Designing a minibinder against a Lactobacillus DUF1836 protein

The target is a DUF1836 domain-containing protein from an unclassified Lactobacillus, possibly just one domain of it. The site lies mostly near its N-terminus, where helices and loops present aromatic and aliphatic side chains among acidic ones, with lysines from a later loop alongside.

Target sequence: MSLPTWDELPNFDLYMDQIVTVVNDSTNPWGGEITSSMVNNYVKHKLLDSPQKKKYNRVHVAQLIFINLMKEIFSLDEIISLKEQFLVDSKIEDRYNGFIKIFNEQLVNSSDDVNDNLSDIFGQLSSVLIAKRQIKNLLQEPDLDS

Starting binder, 70 residues: RKRREAEDEAERQFARFLRRIRRRAKRLDDDDDDDSDDDLDDDDREEILEQNLKLLAWALKRYRRRKKKQ

In silico complex, binder last:
């Protein structure tokens, strides 16, 4: 159920079928299923870095995990924008781990629900809508004047 | 061959991963499937089988971490 941190990702190169298997396993149940065709499409649109000699490394795994999770919430154009702002080349390890650790901590702290099912569903829908707007605002945060 | 389903989510995820690796390795043994293209030569297929051993070790390590976090 928890997402793998950077150090928990495979530290060896993977072929297409292998990276698809790793990412689908790593993002279950949070992400949808990805296919080889989807991976090729992501490379074509420059959302995922191109493989080297048919092989994908740990950077590709982290990128594809991010894509698989975010596509449940955001459009393709929004994911491209998030990647460019969030997963800058030299910082991908730190940014990936920052997200994963927060996600895993919140997962542990999630509480059960014992109340009305319909009221709970509306609460969750509202929380998603509000959070999505807040994320967009944070990504557009202006420079602060002193 | 049924595993203890009500036991642990970590065990279910590990079993799913093993089934996926086994299924993909079986397709490499069938070696004659798609005429179209898939440009994997014999050297690529051999390397994939070697790397599947590394993936099994990775998956086992991942399973052990999840069991300990419970």
């Amino acid at each position: 159920m928890s997402l793998p941190t950077w150090d928990e990702l495979p530290n060896f190169d993977l072929y297409m079928d292998q990276i698809v298997t790793v990412v689908n396993d790593s993002t279950n149940p949070w992400g949808g299923e990805i296919t080889s065709s989807m991976v090729n499409n992501y490379v074509k649109h420059k959302l995922l870095d191109s493989p080297q000699k048919k092989k994908y490394n740990r950077v590709h795994v982290a990128q594809l995990i991010f894509i698989n999770l975010m596509k449940e919430i955001f459009s393709l154009d929004e994911i491209i924008s998030l990647k460019e702002q969030f997963l800058v080349d030299s910082k991908i390890e730190d940014r990936y781990n920052g997200f994963i650790k927060i996600f895993n901590e919140q997962l542990v702290n999630s509480s059960d629900d014992v109340n009305d099912n319909l009221s709970d569903i509306f609460g969750q829908l509202s929380s998603v809508l509000i959070a999505k707007r807040q994320i967009k605002n944070l990504l557009q945060e202006p420079d602060l004047d002193s | 061959r049924k595993r203890r389903e009500a036991e642990d989510e970590a065990e279910r995820q590990f079993a799913r991963f093993l089934r996926r690796i086994r299924r993909r390795a079986k397709r490499l043994d069938d070696d004659d499937d798609d005429d179209s293209d898939d440009d994997l030569d014999d050297d690529d297929r051999e390397e994939i089988l070697e790397q599947n051993l590394k993936l099994l070790a990775w998956a086992l390590k991942r399973y052990r971490r999840r069991k300990k976090k419970q």

The structures and binding effects described here are all computed estimates that still need experimental testing.

At the start, binder helix 1 lies against target Asp17, Thr21 and Asp25. Helix 3 runs from target Tyr15, Lys54 and Lys55, past Phe12 and Gln18, to Glu8 and Met1. Each design is built on, and compared with, the best one so far, which I call the working design.

The first design combines Arg24Trp in helix 1 with Glu47Arg in helix 3, and is predicted to lose affinity. Binder Arg24 originally forms a salt bridge with target Asp17 and a hydrogen bond to Thr21, while Glu47 bonds to target Tyr15 and pairs with Lys55. The variant has no reliable bound structure. An arginine facing that lysine could be repulsive, but the bulky tryptophan may be just as responsible.

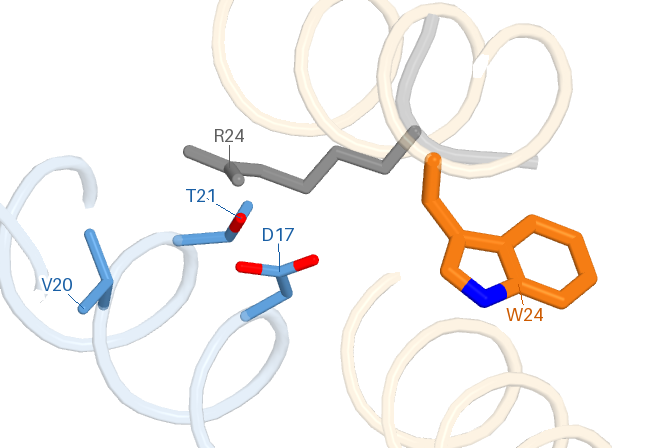
Arg24Trp, laid onto the earlier design's pose, with the old side chain gray, the new one orange and target Asp17, Val20 and Thr21 blue. Here and below, any dashes link polar atoms that lie close in one sampled model; the text counts only contacts that most of the models share.

For Arg62Tyr, in helix 3, the prediction is a large decline in affinity. The arginine makes both a salt bridge and a backbone hydrogen bond with target Asp25. Tyrosine cannot supply the charge, which plausibly explains the drop, although the variant's position is too uncertain to assign new contacts.

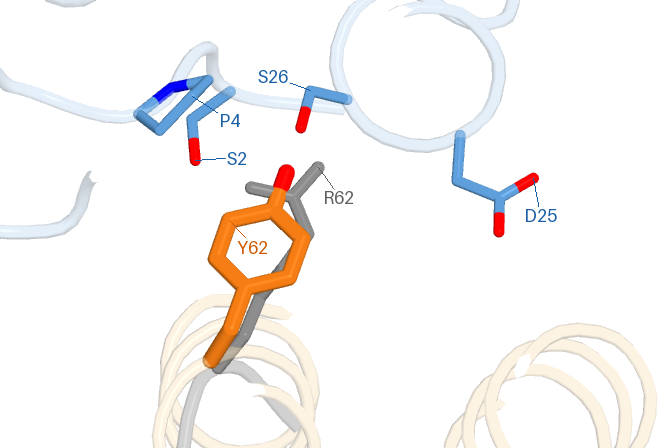
Arg62Tyr beside target Ser2, Pro4, Asp25 and Ser26.

One would expect Asp44Ile, early in helix 3, to bind more weakly than the working design. Binder Asp44 rests against target Tyr15, hydrogen-bonds to it and pairs with target Lys54. No dependable complex emerges, but isoleucine can make neither polar interaction, so hydrophobic bulk seems a poor trade here.

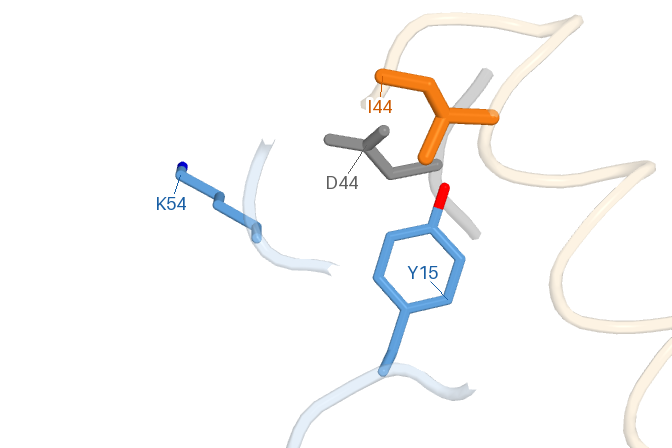
Asp44Ile with target Tyr15 and Lys54.

Making Gln51Leu and Asn52Gly together, in the middle of helix 3, gives a large reduction in predicted binding. Binder Gln51 hydrogen-bonds to the backbone of target Asp13 and leans on Tyr15, while Asn52 bonds to target Gln18. Both amides disappear, and glycine tends to destabilize helices. With simultaneous changes and no trustworthy structure, these possible costs cannot be separated.

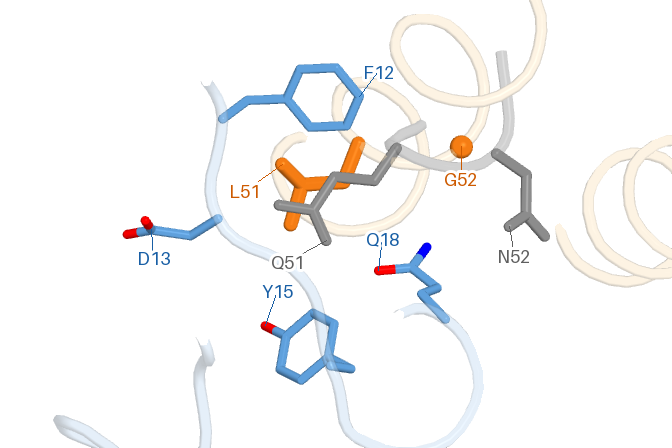
Gln51Leu and Asn52Gly near target Phe12, Asp13, Tyr15 and Gln18.

With Ile48Leu, the modelled complex is looser. Binder Ile48, in helix 3, sits against target Tyr15 and has a backbone hydrogen bond with Gln18. Leucine is the same size but branches farther from the backbone, so shape may matter here. The variant cannot be placed well enough to check.

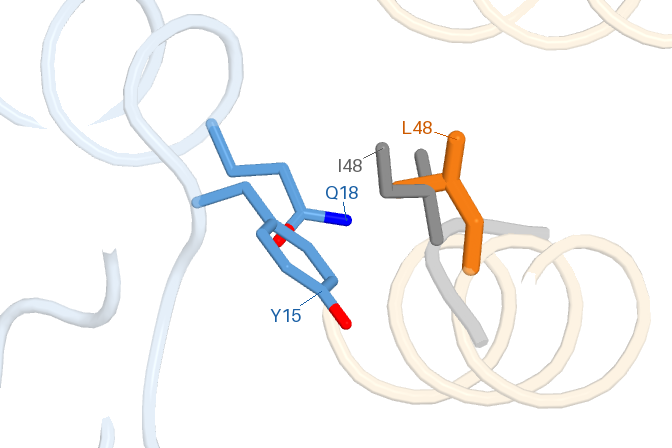
Ile48Leu next to target Tyr15 and Gln18.

The design carrying Trp58Ile and Arg66Asn, both late in helix 3, is predicted to lose affinity. Binder Trp58 covers target Pro10 and Val22 and hydrogen-bonds to the Glu8 backbone. Binder Arg66 reaches target Met1 and the Ser2 backbone. The smaller replacements may fall short of these partners, though their contacts are unresolved and neither is tested alone.

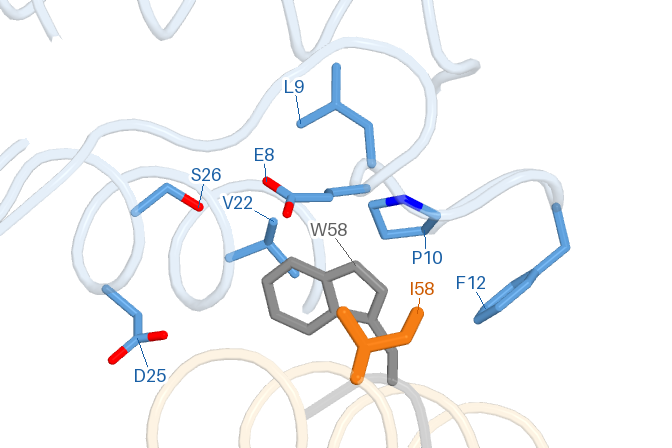
Trp58Ile among target residues including Glu8, Pro10, Phe12 and Val22.

For Arg62Asn, the computed result is a decline in affinity. Again there is no reliable bound arrangement. Asparagine can hydrogen-bond, but it is short and neutral. Together with the tyrosine result, this suggests that target Asp25 favors a positive partner. The starting sequence is still the working design.

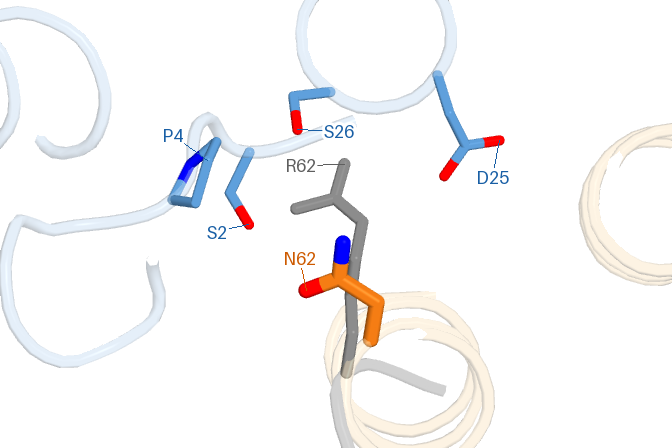
Arg62Asn with target Ser2, Pro4, Asp25 and Ser26.

One would expect Arg24Gln, in helix 1, to bind more tightly, and it becomes the working design. Glutamine stays against target Asp17, but the salt bridge goes, and this structure also lacks the hydrogen bond to Thr21. Those contacts do not explain the gain. One possibility is that a smaller polar side chain fits the space more easily than arginine or tryptophan.

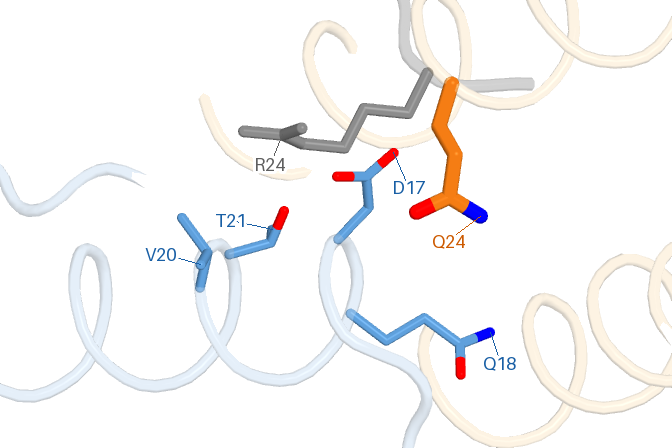
Arg24Gln beside target Asp17, Gln18, Val20 and Thr21.

The predicted effect of Asp44Gly with Asn52Leu is a reduction in binding. Gly44 makes no lasting target contact, giving up the aspartate's hold on target Tyr15 and Lys54. Leu52 still touches target Gln18 but loses the hydrogen bond. Elsewhere, binder Gln13 leaves target Met1, and binder Ile48 loses its backbone bond with Gln18. Either substitution could contribute to this wider loosening.

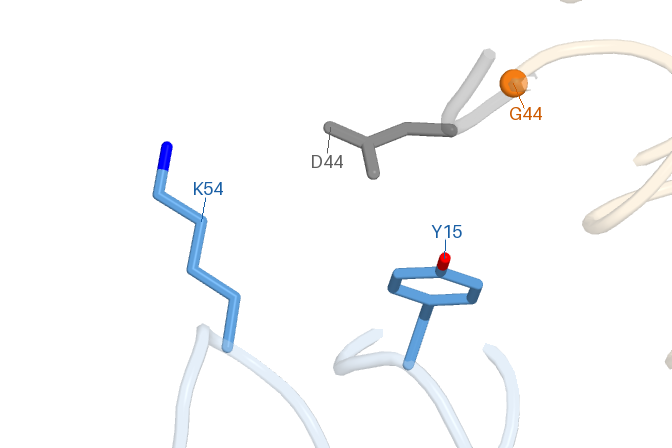
Asp44Gly near target Tyr15 and Lys54.

With Arg20Glu, in helix 1, the modelled complex is about as tight as before, so the working design keeps arginine. Both side chains lie against target Thr21, but only arginine forms a salt bridge with target Glu33. Since even reversing the charge has little effect, that bridge probably contributes little, as is common when water competes for charged groups.

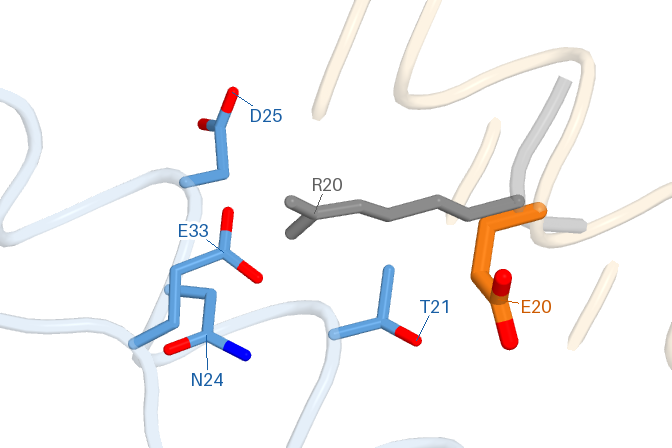
Arg20Glu with target Thr21, Asn24, Asp25 and Glu33.

The design combining Ile21Ser in helix 1 with Leu55Met in helix 3 is predicted to lose a great deal of affinity. Binder Ile21 only grazes target Thr21, whereas Leu55 nestles among target Phe12, Leu14 and Gln18. The variant's binding position is uncertain. Flexible methionine might fill that patch less well, or serine might weaken the binder's own helical packing.

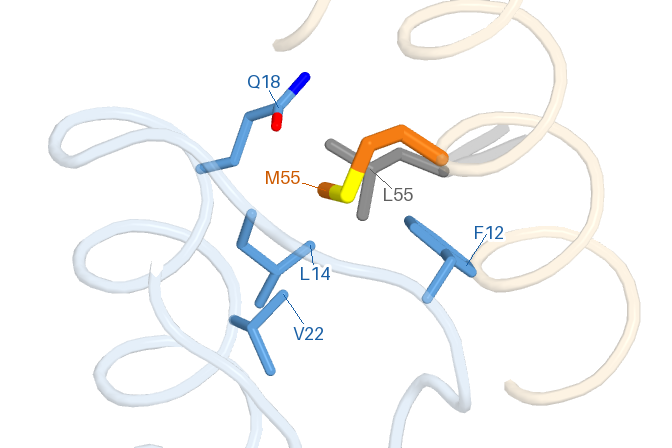
Leu55Met among target Phe12, Leu14, Gln18 and Val22.

For Ala10Leu, in helix 1, the prediction is improved affinity, and the substitution is carried forward. Alanine has no persistent contact with the target, while leucine reaches target Met1. Binder Phe17 also gains a contact with target Val22. The likely benefit is extra hydrophobic contact from a previously unused position.

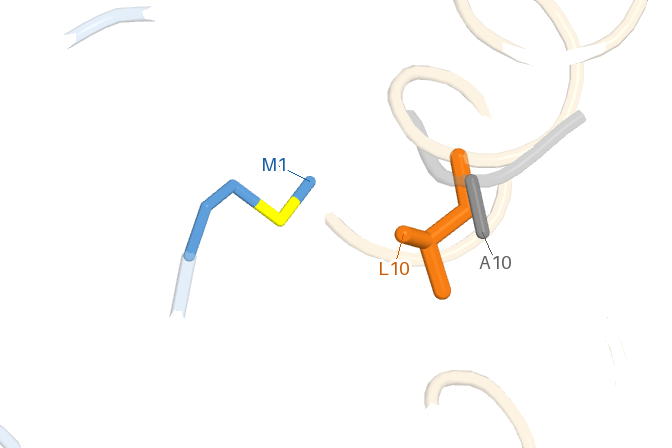
Ala10Leu beside target Met1.

One would expect Glu47Asp with Gln51Leu to bind more tightly, and both join the working design. Asp47 is shorter than glutamate but keeps the contact and hydrogen bond with target Tyr15 and the salt bridge to Lys55. Leu51 gives up the bond to the target Asp13 backbone and stays against Tyr15, whose ring may suit a nonpolar neighbor.

Neither substitution can take sole credit. Gln51Leu also appears in the much poorer design with Asn52Gly, which casts suspicion on that glycine, although the two designs differ elsewhere too.

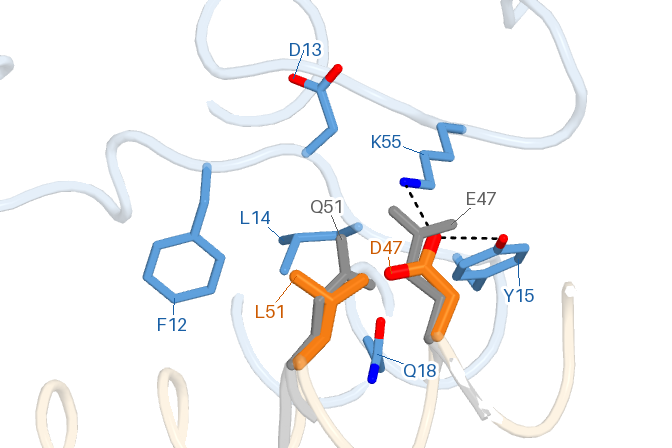
Gln51Leu and Glu47Asp with target residues including Asp13, Tyr15, Gln18 and Lys55.

The computed effect of Asp44Tyr is a reduction in binding. Tyrosine still touches target Tyr15 but loses the hydrogen bond to it and the salt bridge to target Lys54. Nearby, binder Asp39 loses its backbone bond with that lysine, and binder Leu40 comes away from Tyr15. The large ring may be displacing the stretch leading into helix 3.

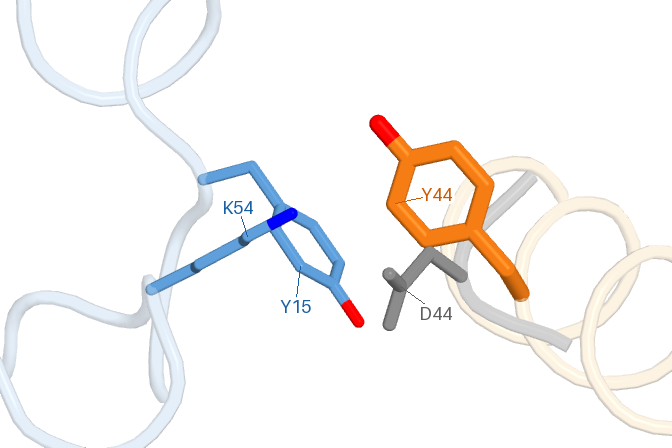
Asp44Tyr next to target Tyr15 and Lys54.

With Asp44Glu, the complex is predicted to be about as tight as with the working design, which keeps aspartate. Glutamate loses the hydrogen bond to target Tyr15, but lies against both Tyr15 and Lys54 and preserves the salt bridge. Since the designs with isoleucine, glycine or tyrosine here all fare worse, negative charge appears more important than that hydrogen bond.

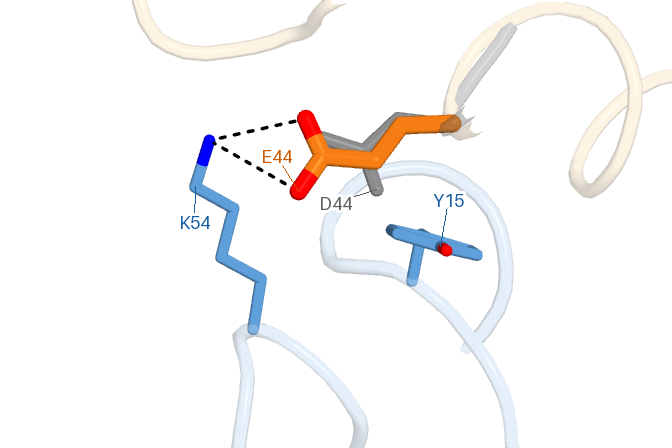
Asp44Glu with target Tyr15 and Lys54.

The design with Asp29Glu and Ile48Val is predicted to keep roughly the same affinity, and neither substitution is retained. Position 29, in helix 1, has no stable target contact with either residue. Val48 preserves the contact with target Tyr15 and the backbone bond with Gln18. Valine branches at the beta carbon, as isoleucine does, which may explain why it seems better tolerated than leucine. Binder Gln24, which by this stage hydrogen-bonds to target Thr21 and the Asp17 backbone, loses those bonds without an evident net cost.

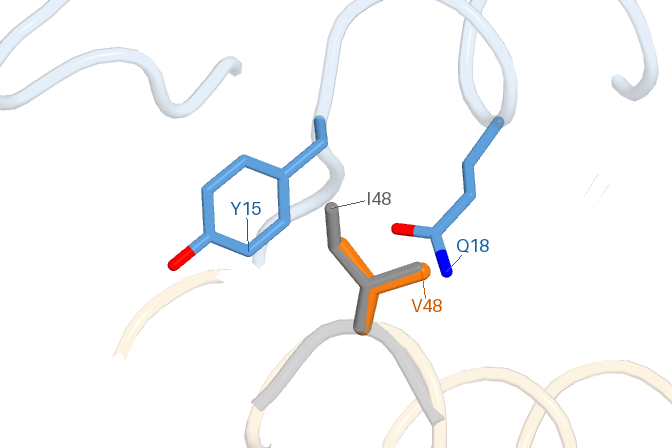
Ile48Val beside target Tyr15 and Gln18.

The best design overall carries Ala10Leu, Arg24Gln, Glu47Asp and Gln51Leu. Its predicted binding is far better than that of the starting binder, and its interface is modelled with confidence.

Final sequence: RKRREAEDELERQFARFLRRIRRQAKRLDDDDDDDSDDDLDDDDREDILELNLKLLAWALKRYRRRKKKQ

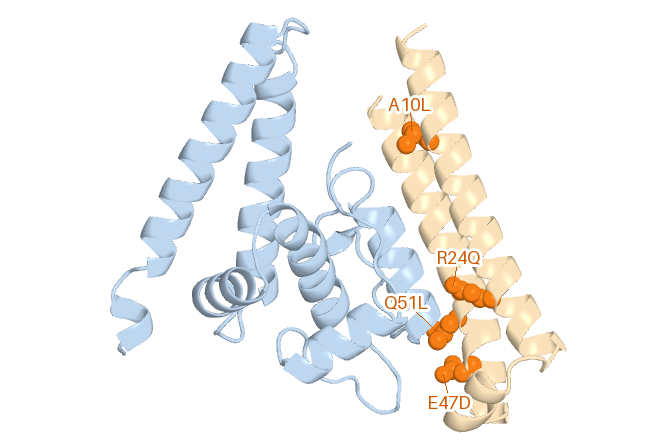
The whole final complex, with the target pale blue, the binder pale orange and the side chains that differ from the start as orange spheres.

For this target, the predictions favor a binder whose helix 3 combines hydrophobic contact with well-placed charges. Around target Tyr15, that means binder Leu40 in the preceding loop, a beta-branched residue at 48, and Leu51 together with Asp47. Acidic side chains at 44 and 47 meet target Lys54 and Lys55, while arginine at 62 meets target Asp25. Binder Asn52, Leu55 and Trp58 span the middle of the site and look worth keeping, though each is changed only alongside another residue.

On helix 1, the predictions favor leucine at 10 reaching target Met1 and glutamine at 24 beside target Asp17, while the charge at 20 seems to matter little. They argue against neutral replacements at 44 or 62, leucine at 48 and, less certainly, glycine at 52, tryptophan at 24 or a positive charge at 47.